# A minibinder against a bacterial four-helix bundle protein

The starting design was an 85-residue minibinder that laid a five-stranded sheet against a bacterial four-helix bundle protein.

Target: MVQKPKKLLNTHEDLEVYQIAFNLAMEIFELSKKFPGSEKYSLIDQIRRSSRSVCANLAEAWRRRRYKGSFLLRLNDAEAEAAESQVWLKFAVKCQYLDIETGRKLYGQYNKVLGLIVIMTNNADKWLLKTPKSPKP

Starting binder: MKRLEITIETYRLKQGFGGDDIVIGIFIKDLDDDDDDDDDNVIIVSYINDIYSLYYIIDGYYDTYKSDDKDAFLDELAEVLREAL

Backbone model:
């Protein structure tokens, strides 16, 4: 039986939560090109900022796994930005800039991002970097 | 006989536009492994936007699987569980 090779979990880009968040940010970038120009410095700016910030905070969390407090702080910031992005999606749908089926799909993907962050937060100790053990002379 | 610690976390979403969205994390630790550096095996199961999804980490390697077919998904989940346990 021939299997597709699994990938080594190495960088933040290997985390499912990051892959979903990055795809969401790119989808929002493309969709928001169609939002009215009057929203350029309001809704468009806000939703692009928050969706990208999820990704940035996840990448920082991954690099801060030496210290539980630092790790959790970045996860909490990513969680907050994901929830904020959901708020902007609802406005985009209610203002009729985005159809409800697309809005539902993206909102559900942010629900997955939130769930993954909560699960990581509750199991933070399993993600922390460990100090290598040295043999004692 | 292998001793395992299995932690299951469930996050359930009813917010937004309706529907039942669920994410399940399964963490599997080998209690007989005396190497502190070993990573737990992790299986993430979700049902979001009518799609069944797996993401799993076994021995430091990850892969994914998605299907809208429940039976195909359950077959894949069973194979992943056999490998992780």
């Amino acid at each position: 039986m021939v299997q597709k090779p699994k990938k080594l979990l190495n960088t933040h880009e290997d985390l499912e939560v990051y892959q979903i968040a990055f795809n969401l940010a790119m989808e929002i970038f493309e969709l928001s090109k169609k939002f009215p120009g009057s929203e350029k410095y309001s809704l468009i700016d806000q939703i692009r900022r928050s969706s990208r910030s999820v990704c940035a905070n996840l990448a920082e969390a991954w690099r801060r796994r030496r210290y539980k407090g630092s790790f959790l702080l970045r996860l909490n910031d990513a969680e907050a930005e994901a929830a904020e992005s959901q708020v902007w999606l609802k406005f985009a749908v209610k203002c009729q800039y985005l159809d409800i089926e697309t809005g539902r799909k993206l909102y559900g993907q942010y629900n997955k991002v939130l769930g993954l962050i909560v699960i990581m937060t509750n199991n933070a100790d399993k993600w922390l970097l460990k100090t290598p053990k040295s043999p004692k002379p | 006989m292998k001793r395992l610690e299995i932690t299951i976390e469930t996050y359930r979403l009813k917010q937004g536009f309706g529907g039942d969205d669920i994410v399940i994390g399964i963490f599997i630790k080998d209690l007989d492994d005396d190497d502190d550096d070993d990573d737990d095996n992790v299986i993430i199961v979700s049902y979001i936007n009518d799609i069944y999804s797996l993401y799993y980490i076994i021995d430091g390697y990850y892969d994914t699987y998605k299907s809208d077919d429940k039976d195909a998904f359950l077959d894949e989940l069973a194979e992943v569980l056999r490998e992780a346990l």

The binder's first three strands met the target helix around N111 to I119, its fifth ran alongside target K6 to L9, and an acidic loop reached target K130. All structures were computed, so every binding effect here is a prediction rather than a measurement. Each variant was built on the reference, the best design so far, and compared with it.

## The acidic loop and the last two strands

D37->N + D38->E changed two loop residues: D37 grazed target K130, and D38 made a backbone hydrogen bond to it. The pair was annotated as affinity-neutral in prediction and not kept. N37 still grazed K130 while E38 held no steady contact, suggesting that the bond was dispensable.

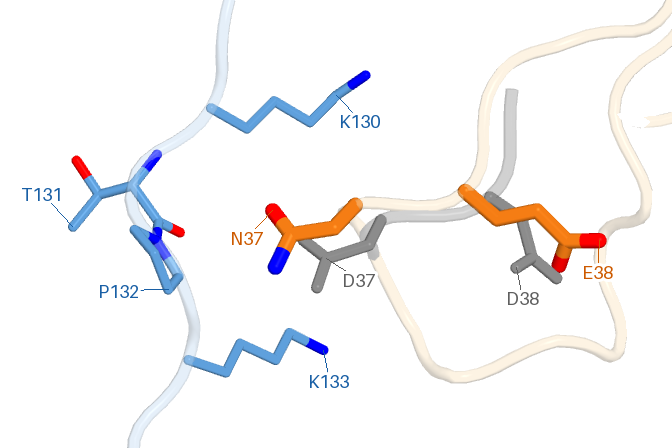
D37->N + D38->E near target K130 and K133, with old side chains gray, new ones orange and target residues blue. These views use one predicted model apiece and draw its polar contacts as dashes; the text counts only contacts that most of the models share.

Y62->V replaced a fifth-strand tyrosine that lay against target K7, L8, L9 and D14, hydrogen-bonding to D14 and the K7 backbone. Regarding binding, it was predicted to match the reference, which stayed. Valine touched only K7, and the contacts did not explain why the loss cost so little.

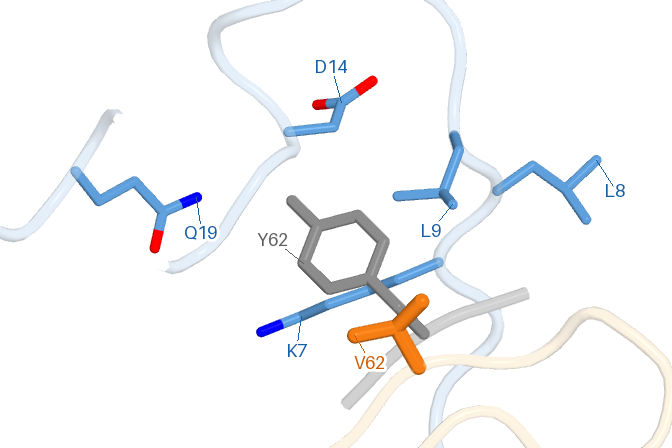
Y62->V beside target K7, L8, L9 and D14.

S53->F enlarged a fourth-strand serine that only brushed target K112. Were it adopted, the reference would be the better binder, by prediction. The ring rested on K112, but binder S46 and N49 lost their hydrogen bonds to target K112 and K105. Its bulk probably disturbed this polar arrangement.

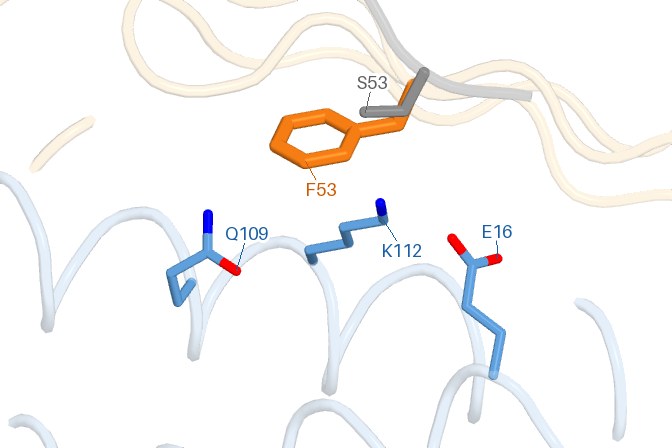
S53->F near target Q109 and K112.

D38->F + S53->Y put aromatic rings at the loop position bonded to target K130 and the serine near target K112. The computed annotation was affinity-reducing. The binder docked differently, with F38 in the target patch around V93 and Y107, and Y53 at target N122 and N123. An exposed ring may have competed for binder F17's site.

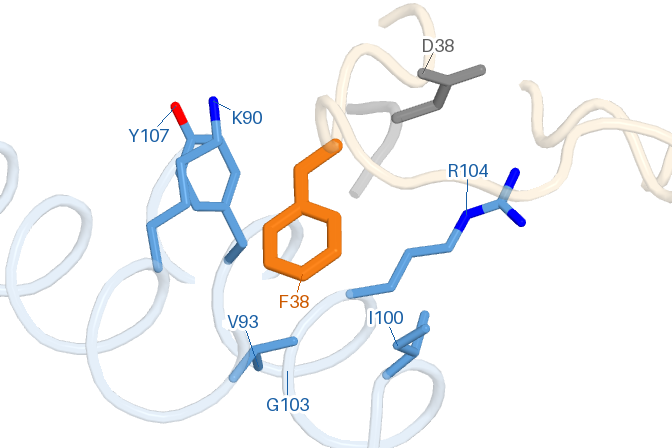
D38->F near target V93, R104 and Y107, with the designs superposed.

## Across the sheet

L13->M + I24->Q altered a first-strand leucine resting on target N111 and a second-strand isoleucine skimming target I119. This variant was predicted to bind much more loosely. Both new residues kept those contacts, so the interface explained little. Losing a branched, strand-favoring isoleucine may have weakened the sheet.

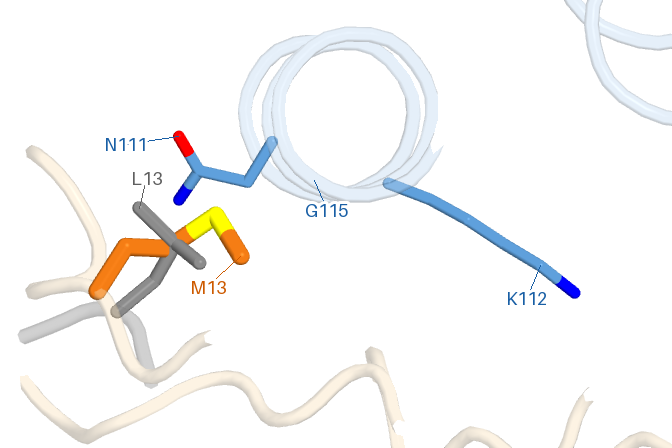
L13->M beside target N111, K112 and G115.

F27->H + Y61->Q replaced the second-strand ring on target I119, N123 and K126 and the fifth-strand ring on target K6, K7 and L8. With both in place, the reference was expected to be far the better binder. No reliable docking emerged. Two broad packing surfaces had become more polar at once, and their effects could not be separated.

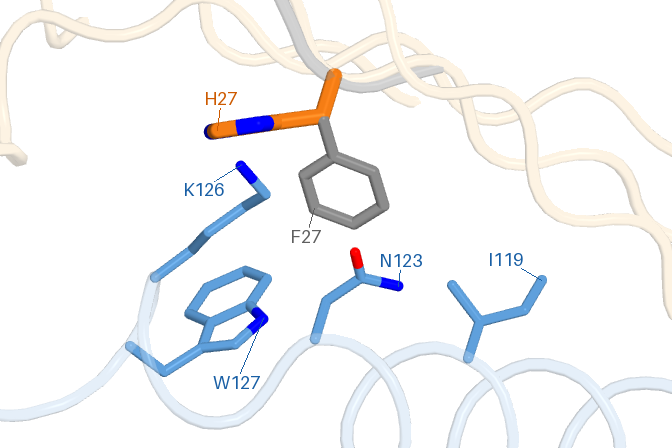
F27->H overlaid on the reference complex, near target I119, N123, K126 and W127.

S53->P returned to the serine at the edge of target K112. The prediction marked it as strongly affinity-reducing, and the complex could not be modeled with confidence. Proline lacks a backbone amide hydrogen and probably disrupted the strand. Like the aromatic replacements, it suggested that a small, backbone-compatible residue suited this position.

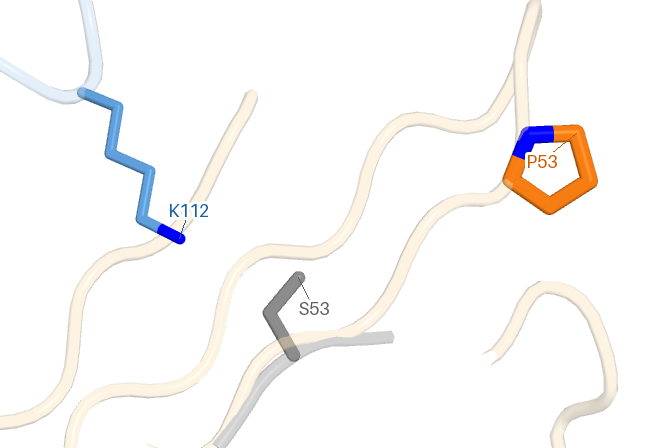
S53->P overlaid on the reference complex, near target K112.

I44->F changed a third-strand isoleucine that sat against target L116. This variant was modeled to bind more tightly and became the reference. Phenylalanine kept L116 and reached target W127, while binder E9 gained contact with target N122. The larger side chain probably filled this hydrophobic space better.

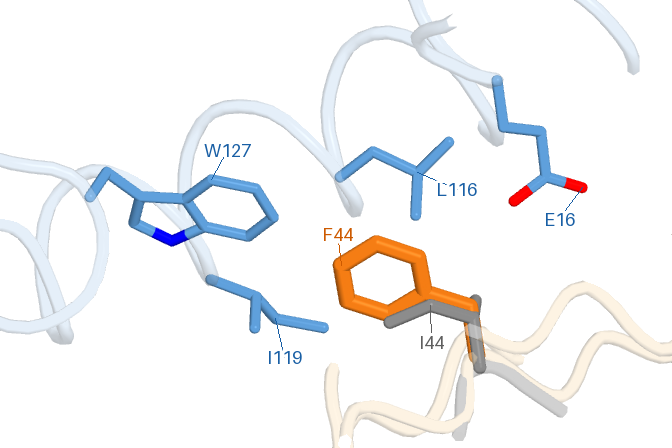
I44->F among target L116, I119 and W127.

## The first loop and the flanking strands

F17->L + E83->D shortened two residues. Loop residue F17 nestled among target K90, V93, I100, G103, R104 and Y107, and helical E83 formed a salt bridge with target K6. Had the pair gone ahead, the reference would have been much the better predicted binder. The binder docked elsewhere, and neither new residue held a contact. Losing the well-surrounded ring was the likelier cause, though it was not isolated.

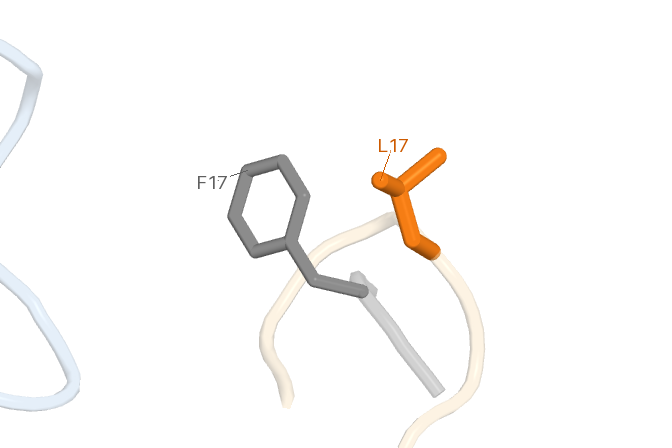
F17->L with the designs superposed and no target residue close enough to draw.

Y11->H + G16->E changed a first-strand tyrosine lying on target G115 and V118 and a loop glycine whose backbone bonded to target K90. Annotated as affinity-enhancing in prediction, the pair entered the reference. H11 met target V118 and I119, while binder E16 lay on target Y107 and formed a salt bridge with K90. That charge pairing plausibly helped, but the credit could not be divided.

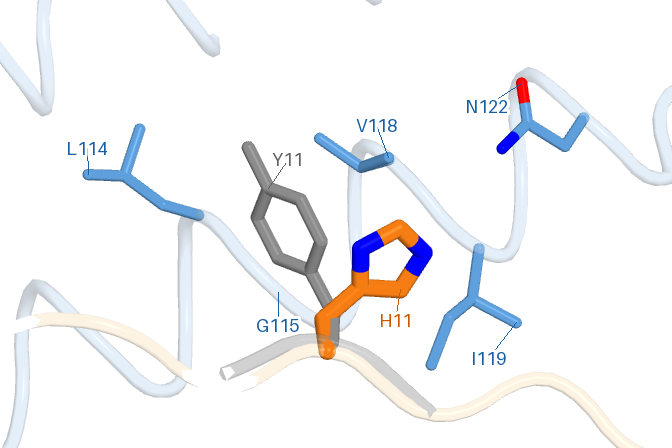
Y11->H near target G115, V118 and I119.

E16->Y + I48->N replaced the binder's new glutamate at target K90 and Y107 and a third-strand isoleucine on target G108 and K112. Predicted binding was far looser. The binder shifted: Y16 moved to the target's own E16 and L116, and N48 lost steady contact. Giving up both a salt bridge and a nonpolar contact probably unseated it.

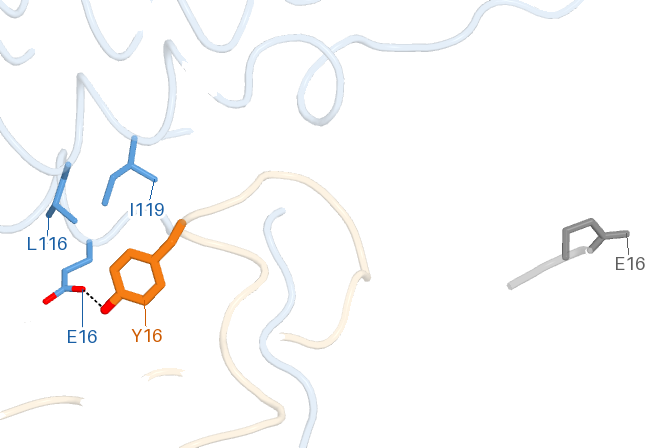
Binder E16->Y near target E16, L116 and I119, with the designs superposed.

Y62->V came up again, with the tyrosine still spanning target K7 to L9 and bonded to target D14. If adopted now, it would leave the reference the better predicted binder. Valine kept the backbone bond to K7 and touched L9, but lost L8 and D14. Given the earlier neutral result, the tyrosine's value seemed to depend on the surrounding design.

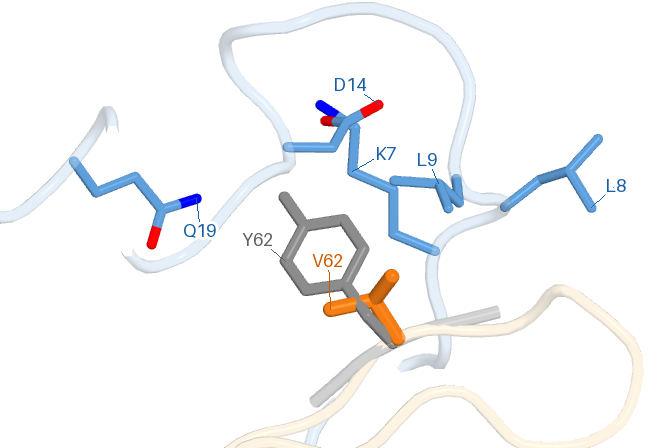
Y62->V in the updated binder, beside target K7, L9 and D14.

Q15->N + I48->V trimmed a first-strand glutamine touching target R104 and Y107 and the isoleucine on target G108 and K112. The computed annotation was affinity-enhancing, and both were carried forward. N15 kept a hydrogen bond to the R104 backbone, and V48 kept both contacts. Binder F17, D21 and N49 gained packing on target K90, G108 and K105, respectively, so shorter side chains of similar chemistry perhaps allowed a closer seat.

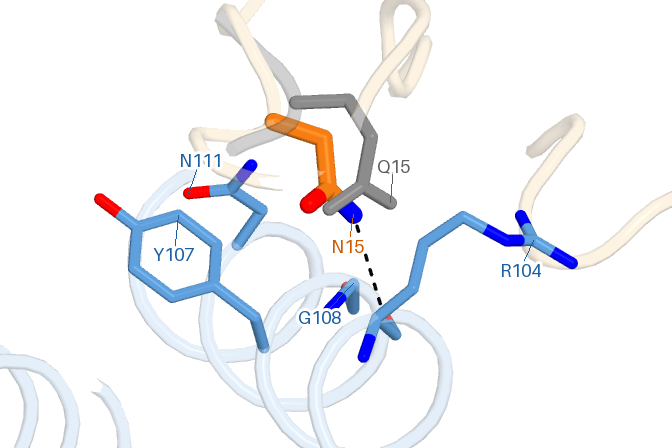
Q15->N beside target R104, Y107 and N111.

## The binder helix and the interface rim

E79->G + E83->R changed two helical glutamates, one resting on target V2 and one just reaching target K4. The variant was expected to bind much like the reference and was not kept. Neither replacement held a contact, suggesting that these peripheral positions contributed little.

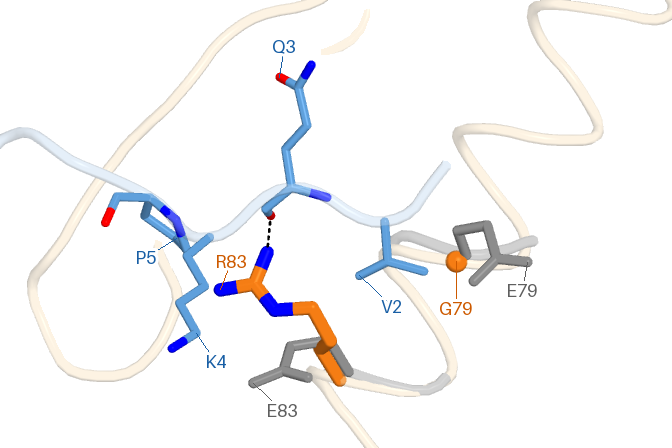
E79->G + E83->R near target V2 to P5.

F44->L + E79->D altered the ring on target L116 and W127 and the glutamate on target V2. Had it gone ahead, it would have about matched the reference in prediction, so the reference stayed. L44 kept only L116, and D79 lost contact. Reaching W127 from position 44 was apparently not essential in this background.

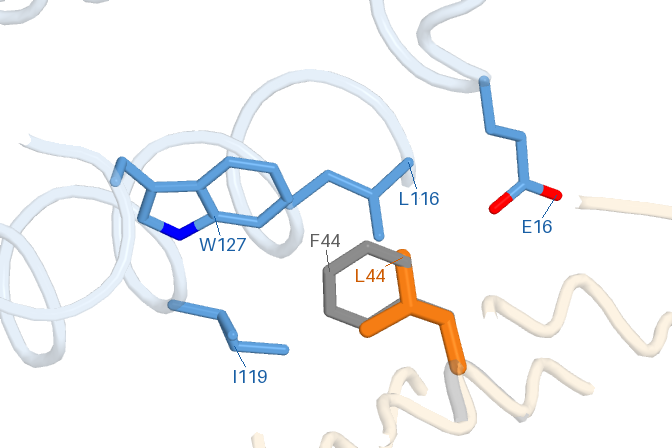
F44->L near target L116, I119 and W127.

E9->D + Y61->Q changed a first-strand glutamate hydrogen-bonded to target N122 and N123 and the tyrosine along target P5 to L8. The pair was predicted to be affinity-neutral and was set aside. D9 kept both bonds, and Q61 still touched target K6 and K7. This tolerance cast suspicion on F27->H in the earlier pairing, although the backgrounds differed.

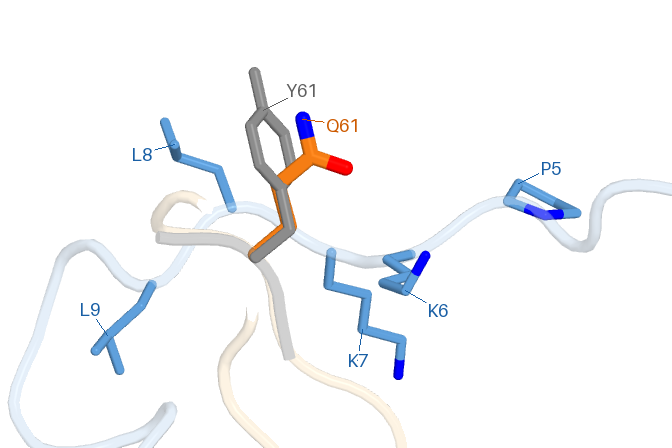
Y61->Q beside target P5 to L9.

E9->Q + H11->Y neutralized that glutamate and restored tyrosine where histidine touched target I119. Modeled binding was about as tight as the reference's, which was retained. Q9 kept only the bond to target N123, while Y11 bonded to target N122 and covered V118 and I119. The two may have offset each other.

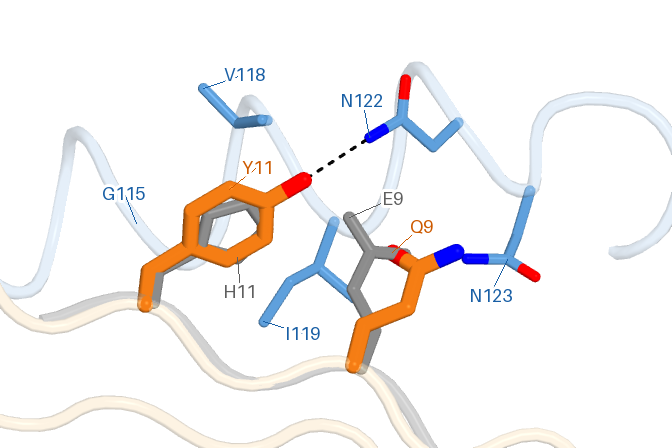
E9->Q + H11->Y near target V118, I119, N122 and N123.

N49->H replaced a loop asparagine that leaned on target K105 and hydrogen-bonded to its backbone. If adopted, it was expected only to match the reference, so asparagine stayed. Histidine still touched K105 and bonded to target E101 instead, apparently an even exchange.

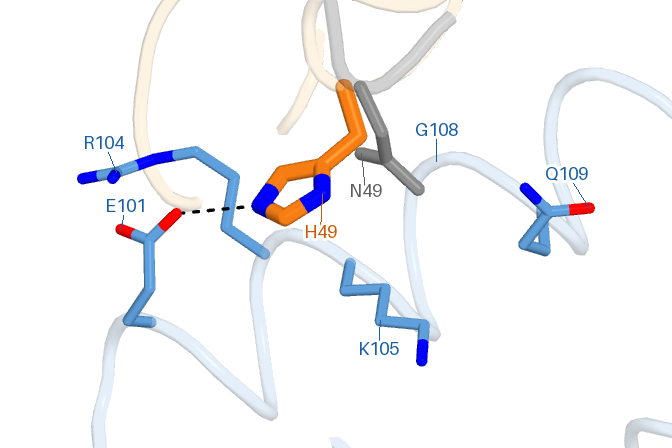
N49->H near target E101 and K105.

## What the target wants from a binder

The best design carried Y11->H + Q15->N + G16->E + I44->F + I48->V. It was predicted to bind far better than the start, with a confidently modeled interface.

Final binder: MKRLEITIETHRLKNEFGGDDIVIGIFIKDLDDDDDDDDDNVIFVSYVNDIYSLYYIIDGYYDTYKSDDKDAFLDELAEVLREAL

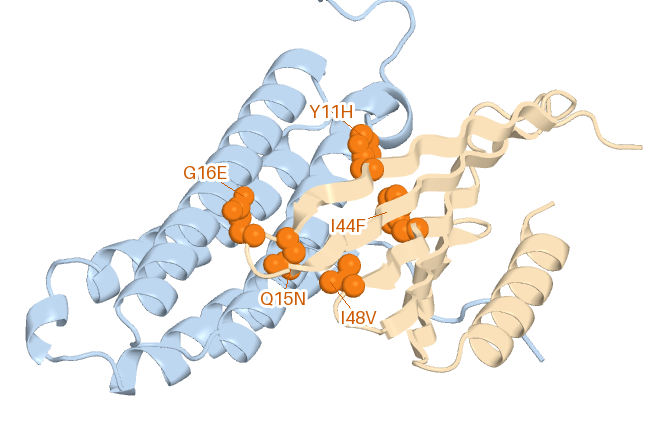
The final complex, with the target pale blue, the binder pale orange and side chains differing from the start as orange spheres.

The predictions favored nonpolar anchors on the target's helices: aromatic rings at binder 17, in the V93 and Y107 patch, and at binder 27, against I119 and W127. Phenylalanine at binder 44 suited target L116, with leucine a later near-equal, and valine at binder 48 suited target G108 and K112. Around these anchors they favored an acid at binder 16 for target K90, a short amide at binder 15 for the target R104 backbone, and tyrosine at binder 62 for target K7, L9 and D14. Several of these preferences rested on paired mutations.

Binder positions 9, 11, 37, 49, 61, 79 and 83 tolerated some change. The predictions argued against bulk or proline at 53 and, less cleanly, against a ring in the acidic loop, shrinking F17, exchanging the E16 acid for a ring, or making 24, 27 or 48 polar.